The site considered here, on the Fe-S metabolism protein SufE from the Bacteroidota/Chlorobiota group, poses a problem of mixed chemistry. Tyrosine, methionine and isoleucine side chains offer nonpolar surface, but they lie among acidic and basic residues and beside a loop rich in aspartate and serine. A binder must cover the nonpolar groups while compensating the polar ones for the water it displaces.

Target sequence: MASFLEKESDLESRFSRLPDWELKYKYIMSMGEKVGLLPPEEIVPDKLVQGCQSQVWLVAEPQHDKQGNVASIHYRTDSDSAITKGLAALVAGYYSGESPEDIVKQEPTFLSKLGLDTHLSPTRSNGLLAMVRQIKQLAVVAMS

Starting minibinder, 67 residues: MAEESRRARRFDREDFEELIDIFFEAFRKLKKRSPNSEENEKILEKFFNEVDQEFKEYRRLNEEEEQ

In silico complex, binder last:
């Protein structure tokens, strides 16, 4: 919970310094460029997030402790849309490095705090929620 | 050969960021002249789609370069 709160605080601070939504959209797109491309072998149907307007690929990388339990998950993403790639990077970055239990419990309230629910079309907003659902589903699988 | 090399580098990350700046600056000017929020949302979605056309080409060229 403290890590999610720190991530939220950092995101809110960065967003509040940008005076208009055009700069906020550009910042989102730059986040997508910073994460780079998934290798071609991961651009495959079983990594595709269902329910997104654009194609979004999502890869979960569980990290194990000495007992073999999943201690945390890192997520990597890609998309064929610049804005969607940025949004996916934002969501994946928010959940990455957290335990599967914490991922499943954490609601994505930061999206409304940043204003994304009102400054994206309903289709794009629903796509973000689909990404969160897939992130949580992958966390549940990692716990089994 | 030199022509192929220059075409491969035409859509690097810096060039793509410049394209985004041009699109959003144009959108800001349109918003100032015509503050209709419904029309501006449609124009914004059009800009996203136009950026995505260039992004798909940028992505394809960068994948070919890595192979």
């Amino acid at each position: 919970m403290a890590s999610f709160l720190e991530k939220e605080s950092d995101l809110e601070s960065r967003f509040s310094r940008l005076p208009d939504w055009e700069l906020k959209y550009k910042y989102i797109m730059s986040m997508g460029e910073k994460v780079g491309l998934l290798p071609p072998e991961e651009i495959v149907p079983d990594k595709l997030v269902q329910g997104c307007q654009s194609q979004v690929w999502l890869v979960a990388e569980p990290q194990h402790d000495k007992q073999g339990n999943v201690a945390s998950i890192h997520y990597r993403t890609d998309s064929d849309s610049a804005i969607t790639k940025g949004l996916a990077a934002l969501v994946a970055g928010y959940y990455s490095g957290e335990s599967p239990e914490d991922i499943v419990k954490q609601e994505p309230t930061f999206l409304s705090k940043l204003g994304l629910d009102t400054h994206l079309s309903p289709t794009r907003s629903n796509g973000l929620l689909a990404m969160v659902r897939q992130i949580k589903q992958l966390a549940v699988v990692a716990m089994s | 050969m030199a022509e192929e090399s220059r075409r491969a580098r035409r859509f690097d990350r810096e060039d793509f960021e410049e394209l985004i700046d041009i699109f959003f600056e144009a959108f800001r000017k349109l918003k100032k002249r015509s503050p209709n929020s419904e029309e501006n949302e449609k124009i914004l979605e059009k800009f996203f789609n136009e950026v995505d056309q260039e992004f798909k080409e940028y992505r394809r060229l960068n994948e070919e370069e890595e192979q």

Every structure and binding outcome below was computed, and none was measured. In each round a script mutated the working design, meaning the best binder so far, which was replaced only when a variant was predicted to be better.

## Round 1: positions 17 and 52

The first variant was E17->K/D52->E. Binder E17 lay near the like charge of target E33, while D52 hydrogen-bonded to target S81 and the backbone of A82. With these mutations, binding was expected to fall sharply, and no reliable complex emerged. Lysine should have relieved the repulsion, so suspicion fell on glutamate, whose extra methylene may have overshot the loop.

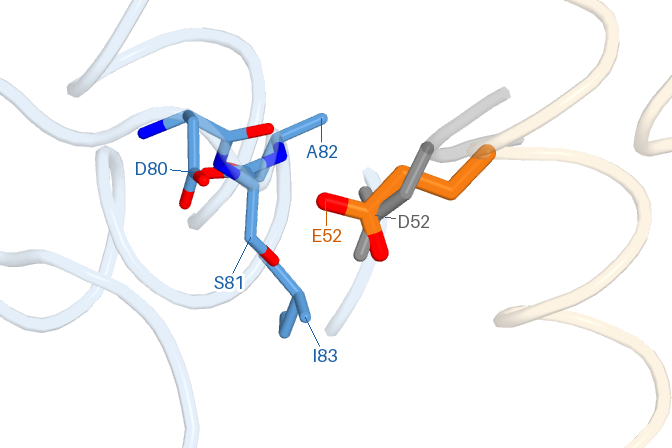
D52->E overlaid on the earlier pose near target S81 and A82, with the old side chain gray, the new one orange and target residues blue. Only one of the repeated predictions is pictured each time, with dashes for its possible hydrogen bonds; the text goes by what most predictions agree on, which may be fewer bonds.

## Round 2: positions 28 and 62

In R28->Y/N62->Y, the binder gave up an arginine that formed a salt bridge with target D20 and rested against E22, and an asparagine that grazed target L37. The computed verdict was strongly detrimental. The variant could not be placed with confidence, plausibly because tyrosine offered that acidic pair no positive charge.

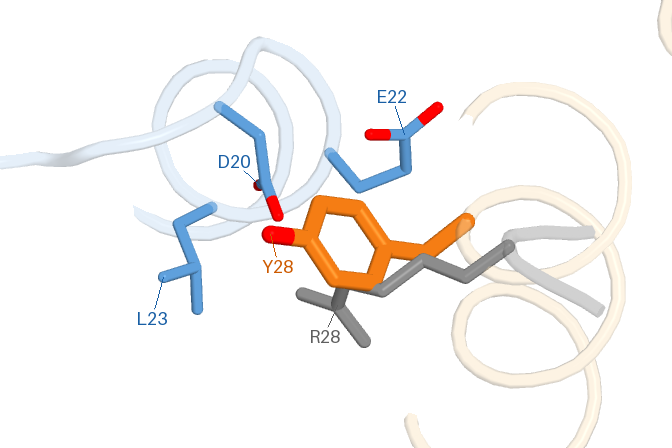
R28->Y overlaid on the earlier pose beside target D20, E22 and L23.

## Round 3: positions 55 and 59

F55->L/R59->K altered the third helix. Binder F55 lay across target D80, S81, A82 and K85; R59 touched L37 and paired with D78, close to the positive K85. Carrying these mutations, the binder was predicted to be severely impaired, with no dependable pose. Leucine may have covered the loop poorly, or lysine may have been an inadequate partner for D78.

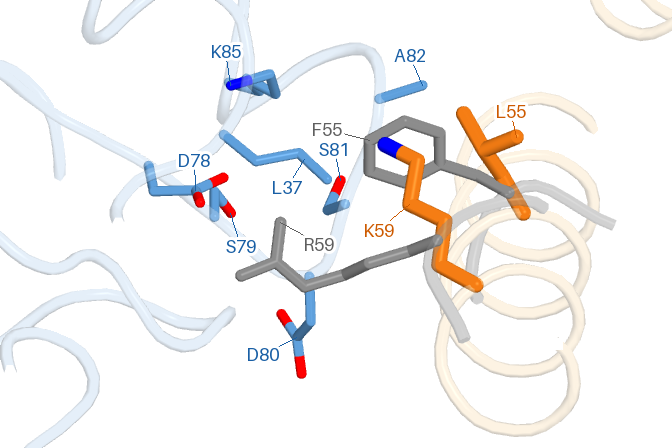
F55->L/R59->K overlaid on the earlier pose among target L37, D78 to A82, and K85.

## Round 4: positions 28 and 52

R28->L/D52->N changed the binder's salt-bridge partner for target D20 and its hydrogen-bond partner for S81 and A82. Expected binding dropped far below that of the working design, and the placement was uncertain. Leucine cannot form an ion pair, and asparagine, though similar to aspartate in size, exchanges an acceptor for a donor. Either loss could have been responsible.

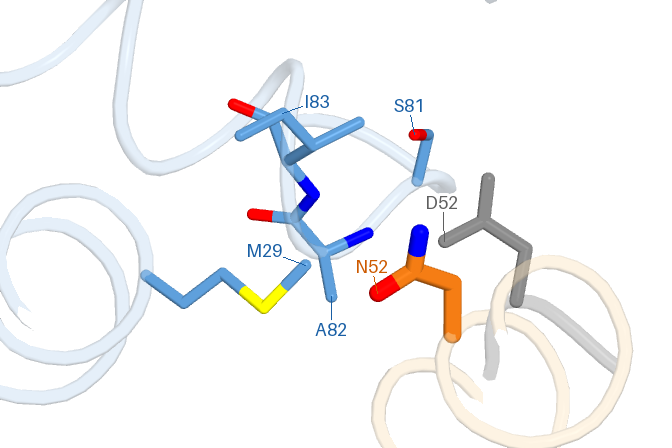
D52->N overlaid on the earlier pose near target M29, S81, A82 and I83.

## Round 5: positions 24 and 28

F24->M/R28->N replaced the binder ring that sat against target E22, Y25 and K26, together with the arginine reaching D20. The prediction judged the pair highly detrimental and gave no trustworthy arrangement. Flexible methionine probably reproduced the flat ring poorly, while asparagine was short and uncharged.

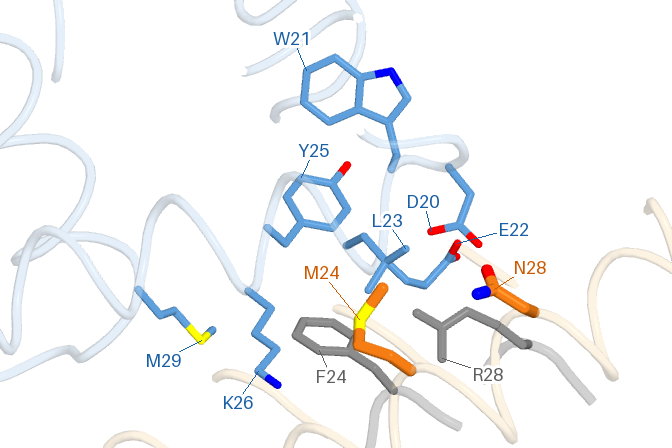
F24->M/R28->N overlaid on the earlier pose along target D20 to K26 and M29.

## Round 6: positions 27 and 48

F27->Y/F48->G involved two binder phenylalanines: F27 touched target E22, and F48 covered Y25, M29 and I83. The resulting binder was modelled as greatly weakened, without a settled pose. Glycine was the likelier cause, since it strips away a large nonpolar contact and tends to destabilize helices.

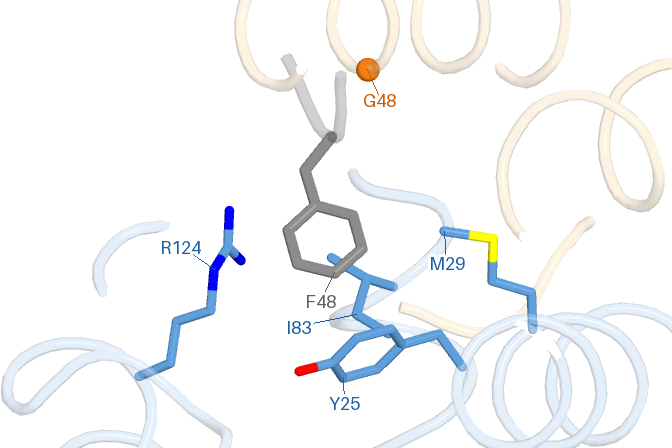
F48->G overlaid on the earlier pose facing target Y25, M29, I83 and R124.

## Round 7: positions 24 and 45

In F24->Y/E45->H, the binder ring against target E22, Y25 and K26 acquired a hydroxyl, and the glutamate paired with target R124 was replaced. Binding was expected to decrease steeply, and no convincing complex was found. The hydroxyl may have been awkward to bury, and histidine could not supply the negative charge that complemented R124.

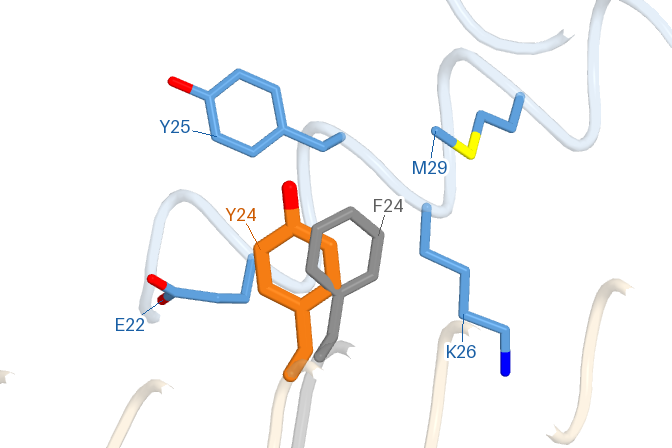
F24->Y overlaid on the earlier pose near target E22, Y25, K26 and M29.

## Round 8: positions 9 and 55

R9->E/F55->Y combined a first-helix position that had no persistent target contact with the binder ring lying over target D80 to A82 and K85. The computed verdict was beneficial, and the variant became the working design. Y55 stayed on the loop and hydrogen-bonded to target E33, while E9 remained free. Elsewhere, binder R59 gained a hydrogen bond to the target S79 backbone, and binder I20 left target K26. Tyrosine probably helped by preserving aromatic coverage while giving a nearby carboxylate a donor, although its effect was not isolated.

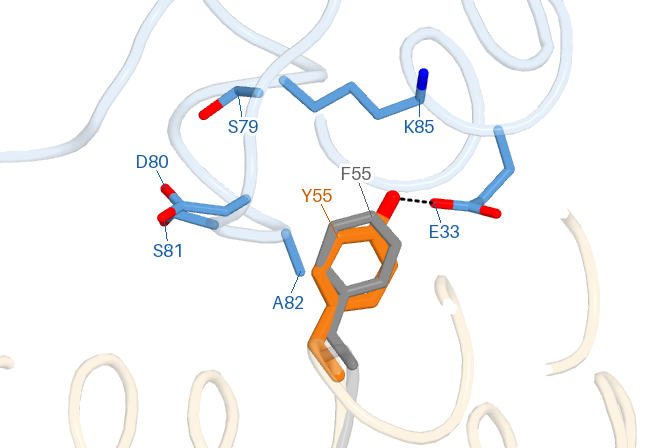
F55->Y beside target E33, S79 to A82, and K85.

## Round 9: positions 63 and 64

E63->I/E64->R lay near the end of the third helix, where binder E63 only brushed target L37 and P40, and E64 had no regular partner. With both mutations, predicted binding improved, and both were carried forward. I63 settled against P40, whereas R64 made no lasting contact. Binder Y55 gained a hydrogen bond to target K85, though E45 lost packing against target S121 and R124. A branched hydrocarbon plausibly suited this nonpolar patch better than a carboxylate.

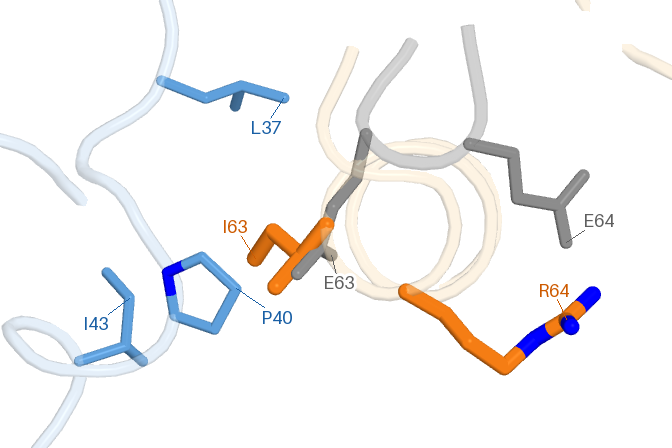
E63->I/E64->R near target L37, P40 and I43.

## Round 10: positions 17 and 66

E17->R/E66->I changed the binder glutamate near target E33 and another that skimmed P40. Binding was expected to decrease relative to the working design. Yet R17 formed a salt bridge with E33, I66 touched target L37, and binder F16 met target A82, while binder R28 lost its packing on target E22. These contacts did not readily explain the decline; an added ion pair was no guarantee of a better prediction.

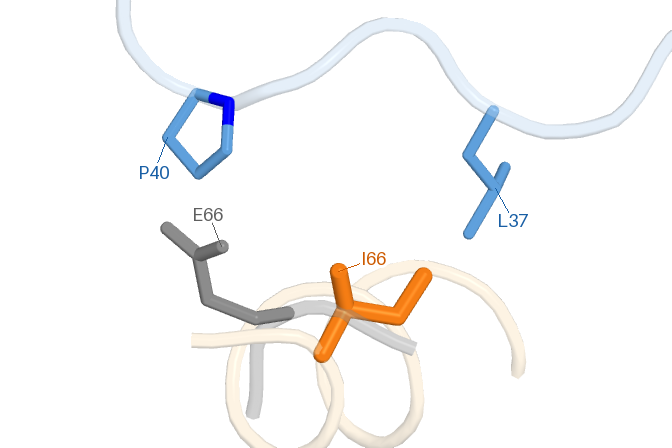
E66->I beside target L37 and P40.

## Round 11: positions 28 and 48

R28->F/F48->E exchanged the binder arginine at target D20 and E22 for a ring, and the ring over Y25, M29 and I83 for an acid. The modelled effect was severely detrimental, leaving the pose unresolved. Both substitutions appeared mismatched, removing a countercharge from an acidic patch and bringing a charge to a nonpolar one.

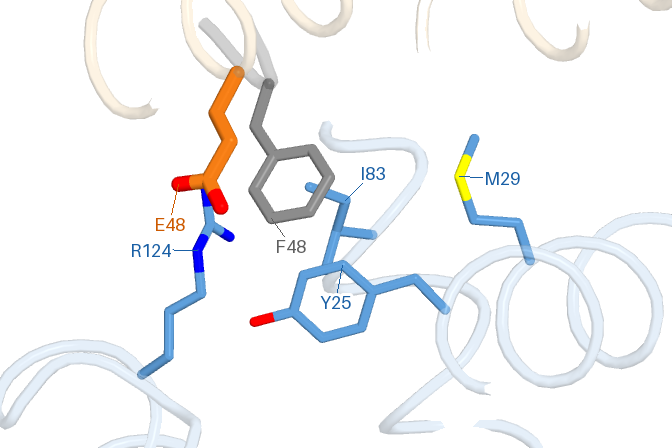
F48->E near target Y25, M29, I83 and R124.

## Round 12: positions 24 and 56

F24->N/K56->H affected the binder's contacts with target E22, Y25 and K26 and, through the lysine, with D80. This binder was predicted to be much impaired and could not be positioned reliably. Small, polar asparagine presumably failed to replace the ring's packing, and histidine, being mostly neutral, may have suited D80 less well.

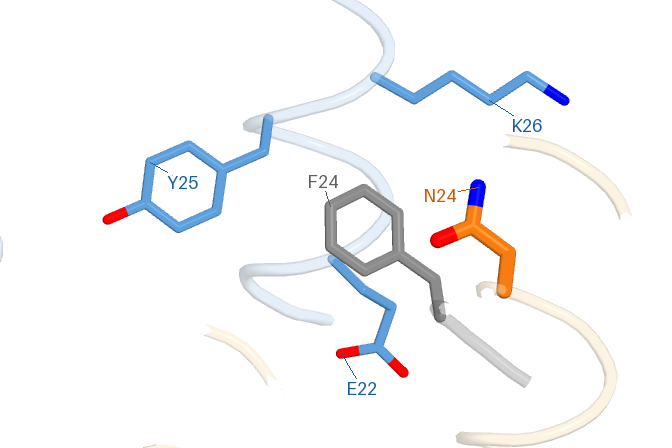
F24->N beside target E22, Y25 and K26.

## Round 13: positions 56 and 66

In K56->N/E66->I, the outgoing binder lysine rested on target D80 and the glutamate lightly touched P40. Expected binding fell by a large margin. N56 still met D80, and I66 contacted P40, but binder I63 lost its own contact with that proline. Removing the positive charge near D80, or disturbing I63, may have contributed, though the modest contact changes hardly accounted for so large a drop.

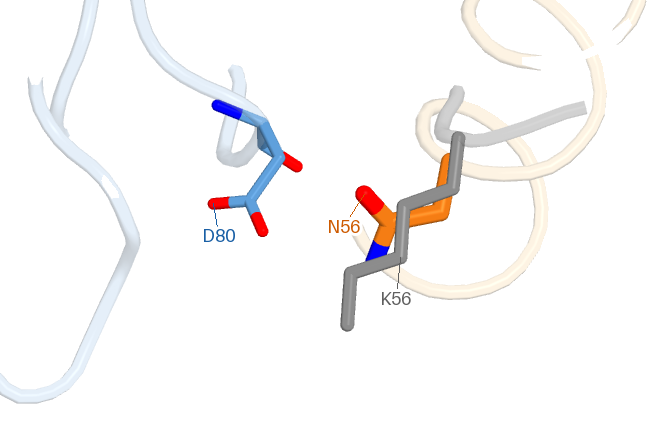
K56->N next to target D80.

## Round 14: positions 48 and 52

F48->Y/D52->Y placed tyrosines where the binder had covered target Y25, M29 and I83 and hydrogen-bonded to S81 and A82. The computed verdict was strongly unfavorable, with no credible pose. A bulky ring probably could not reproduce aspartate's close approach to the loop, and a hydroxyl at 48 may have been poorly accommodated.

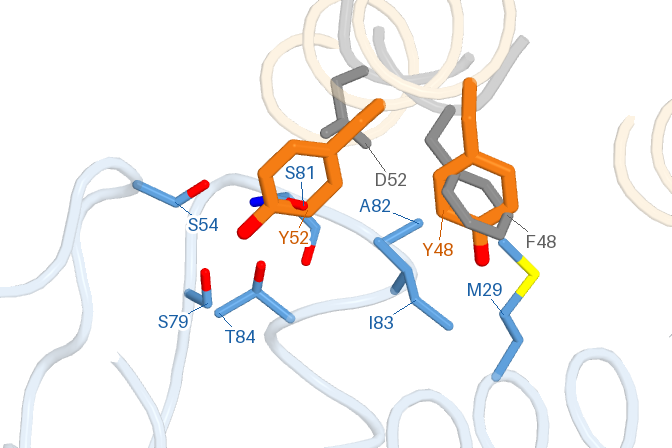
F48->Y/D52->Y overlaid on the earlier pose near target M29, S79 and S81 to T84.

## Round 15: positions 59 and 62

R59->H/N62->Q changed a binder arginine that touched target L37, S79 and D80, paired with D78 and bonded to the S79 backbone, but lay near K85. Binder N62 barely reached L37. The variant was predicted to bind better and became the working design.

H59 hydrogen-bonded to D78, kept the S79 backbone bond and gained contact with target W57. Binder Q62 and I63 both rested on L37, and binder E45 regained its packing on target S121 and R124, although the bond from binder Y55 to K85 disappeared. Histidine may have retained the useful polar contacts without repelling K85, while the longer glutamine reached further toward L37. Neither could be credited alone.

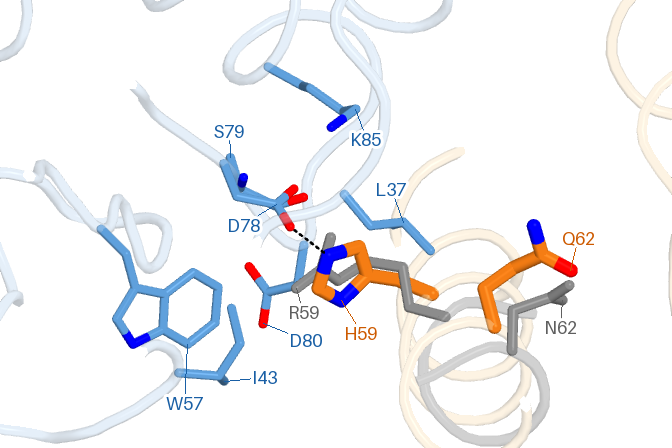
R59->H/N62->Q among target L37, I43, W57, D78 to D80, and K85.

## Round 16: positions 16 and 41

F16->W/E41->A involved two binder residues with no persistent target contact in the working design. Binding was expected to decrease greatly. Neither new residue engaged the target, but binder F24 lost contact with target M29, and binder K31 gained packing on target E22. The contacts offered little explanation, although bulky tryptophan might have disturbed the binder's own helix packing.

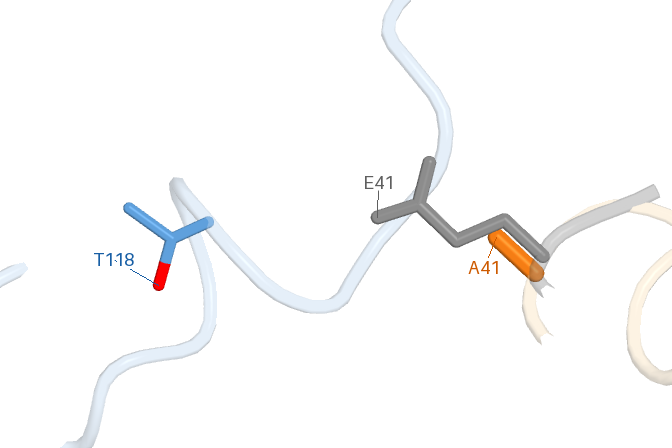
E41->A near target T118.

## Round 17: positions 13 and 56

R13->K/K56->R swapped the basic binder residues touching target E33 and D80, respectively. The computed effect was inconsequential, so the working design was retained. K13 lost the E33 contact, R56 stayed against D80, and binder E66 picked up target L37. Conserving the charges may explain the tolerance, and the contact from position 13 appeared dispensable.

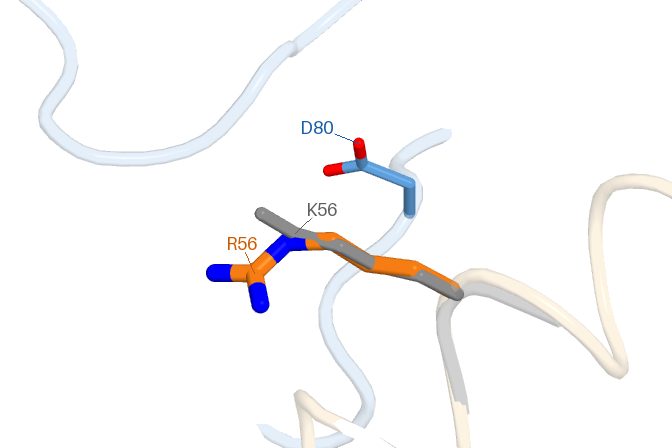
K56->R next to target D80.

## Round 18: positions 8 and 57

A8->P/E57->D altered binder residues in the first and third helices, neither in steady contact with the target. Predicted binding was essentially unchanged, and the mutations were not kept. Both positions stayed clear of the target, which may explain why even a helix-disrupting proline made little difference.

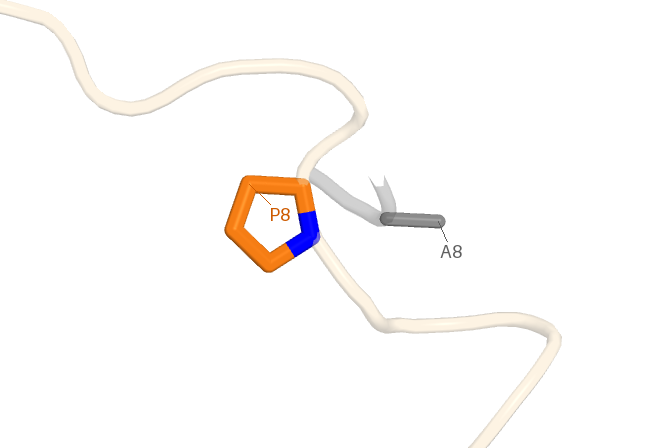
A8->P, with no target residue close enough to be drawn.

## What the predictions favored

The best design was that of round 15, carrying R9->E/F55->Y/R59->H/N62->Q/E63->I/E64->R. Its predicted binding was far better than that of the starting design, and its interface was modelled with confidence.

Final sequence: MAEESRRAERFDREDFEELIDIFFEAFRKLKKRSPNSEENEKILEKFFNEVDQEYKEYHRLQIREEQ

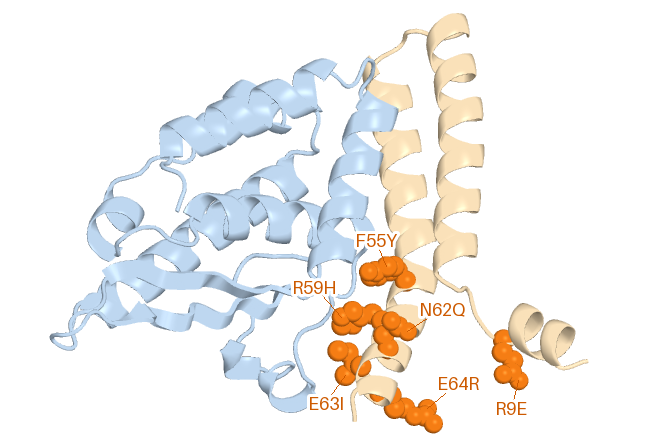
The whole final complex, with the target pale blue, the binder pale orange and the side chains that differ from the start as orange spheres.

Because mutations always came in pairs, preferences at single positions remained inferences. The predictions favored phenylalanine at binder positions 24 and 48, covering target Y25 with M29 and I83 respectively, supported by binder I20 and L44. Around this core they favored complementary charges: binder R28 at target D20, K31 at E22, D21 at K26, E45 at R124, and lysine or arginine at 56 beside D80.

Along target residues 78 to 82, the preferred binder side chains were a short aspartate at 52, bonding to S81 and the A82 backbone; tyrosine at 55, which also reached E33; and histidine at 59, bonding to D78 and the S79 backbone. Beyond these, binder Q62 met target L37, and I63 covered L37, P40 and I43.

The predictions argued against replacing binder F24, R28, F48 or D52, since every variant that did so lost a reliable pose, even with close analogues. Variants with leucine at 55, a neutral residue at 56, tryptophan at 16 or isoleucine at 66 also fared worse. They favored preserving the aromatic core and its charge pairs while matching the loop with well-placed hydrogen bonds and the outer nonpolar patch with a branched hydrocarbon.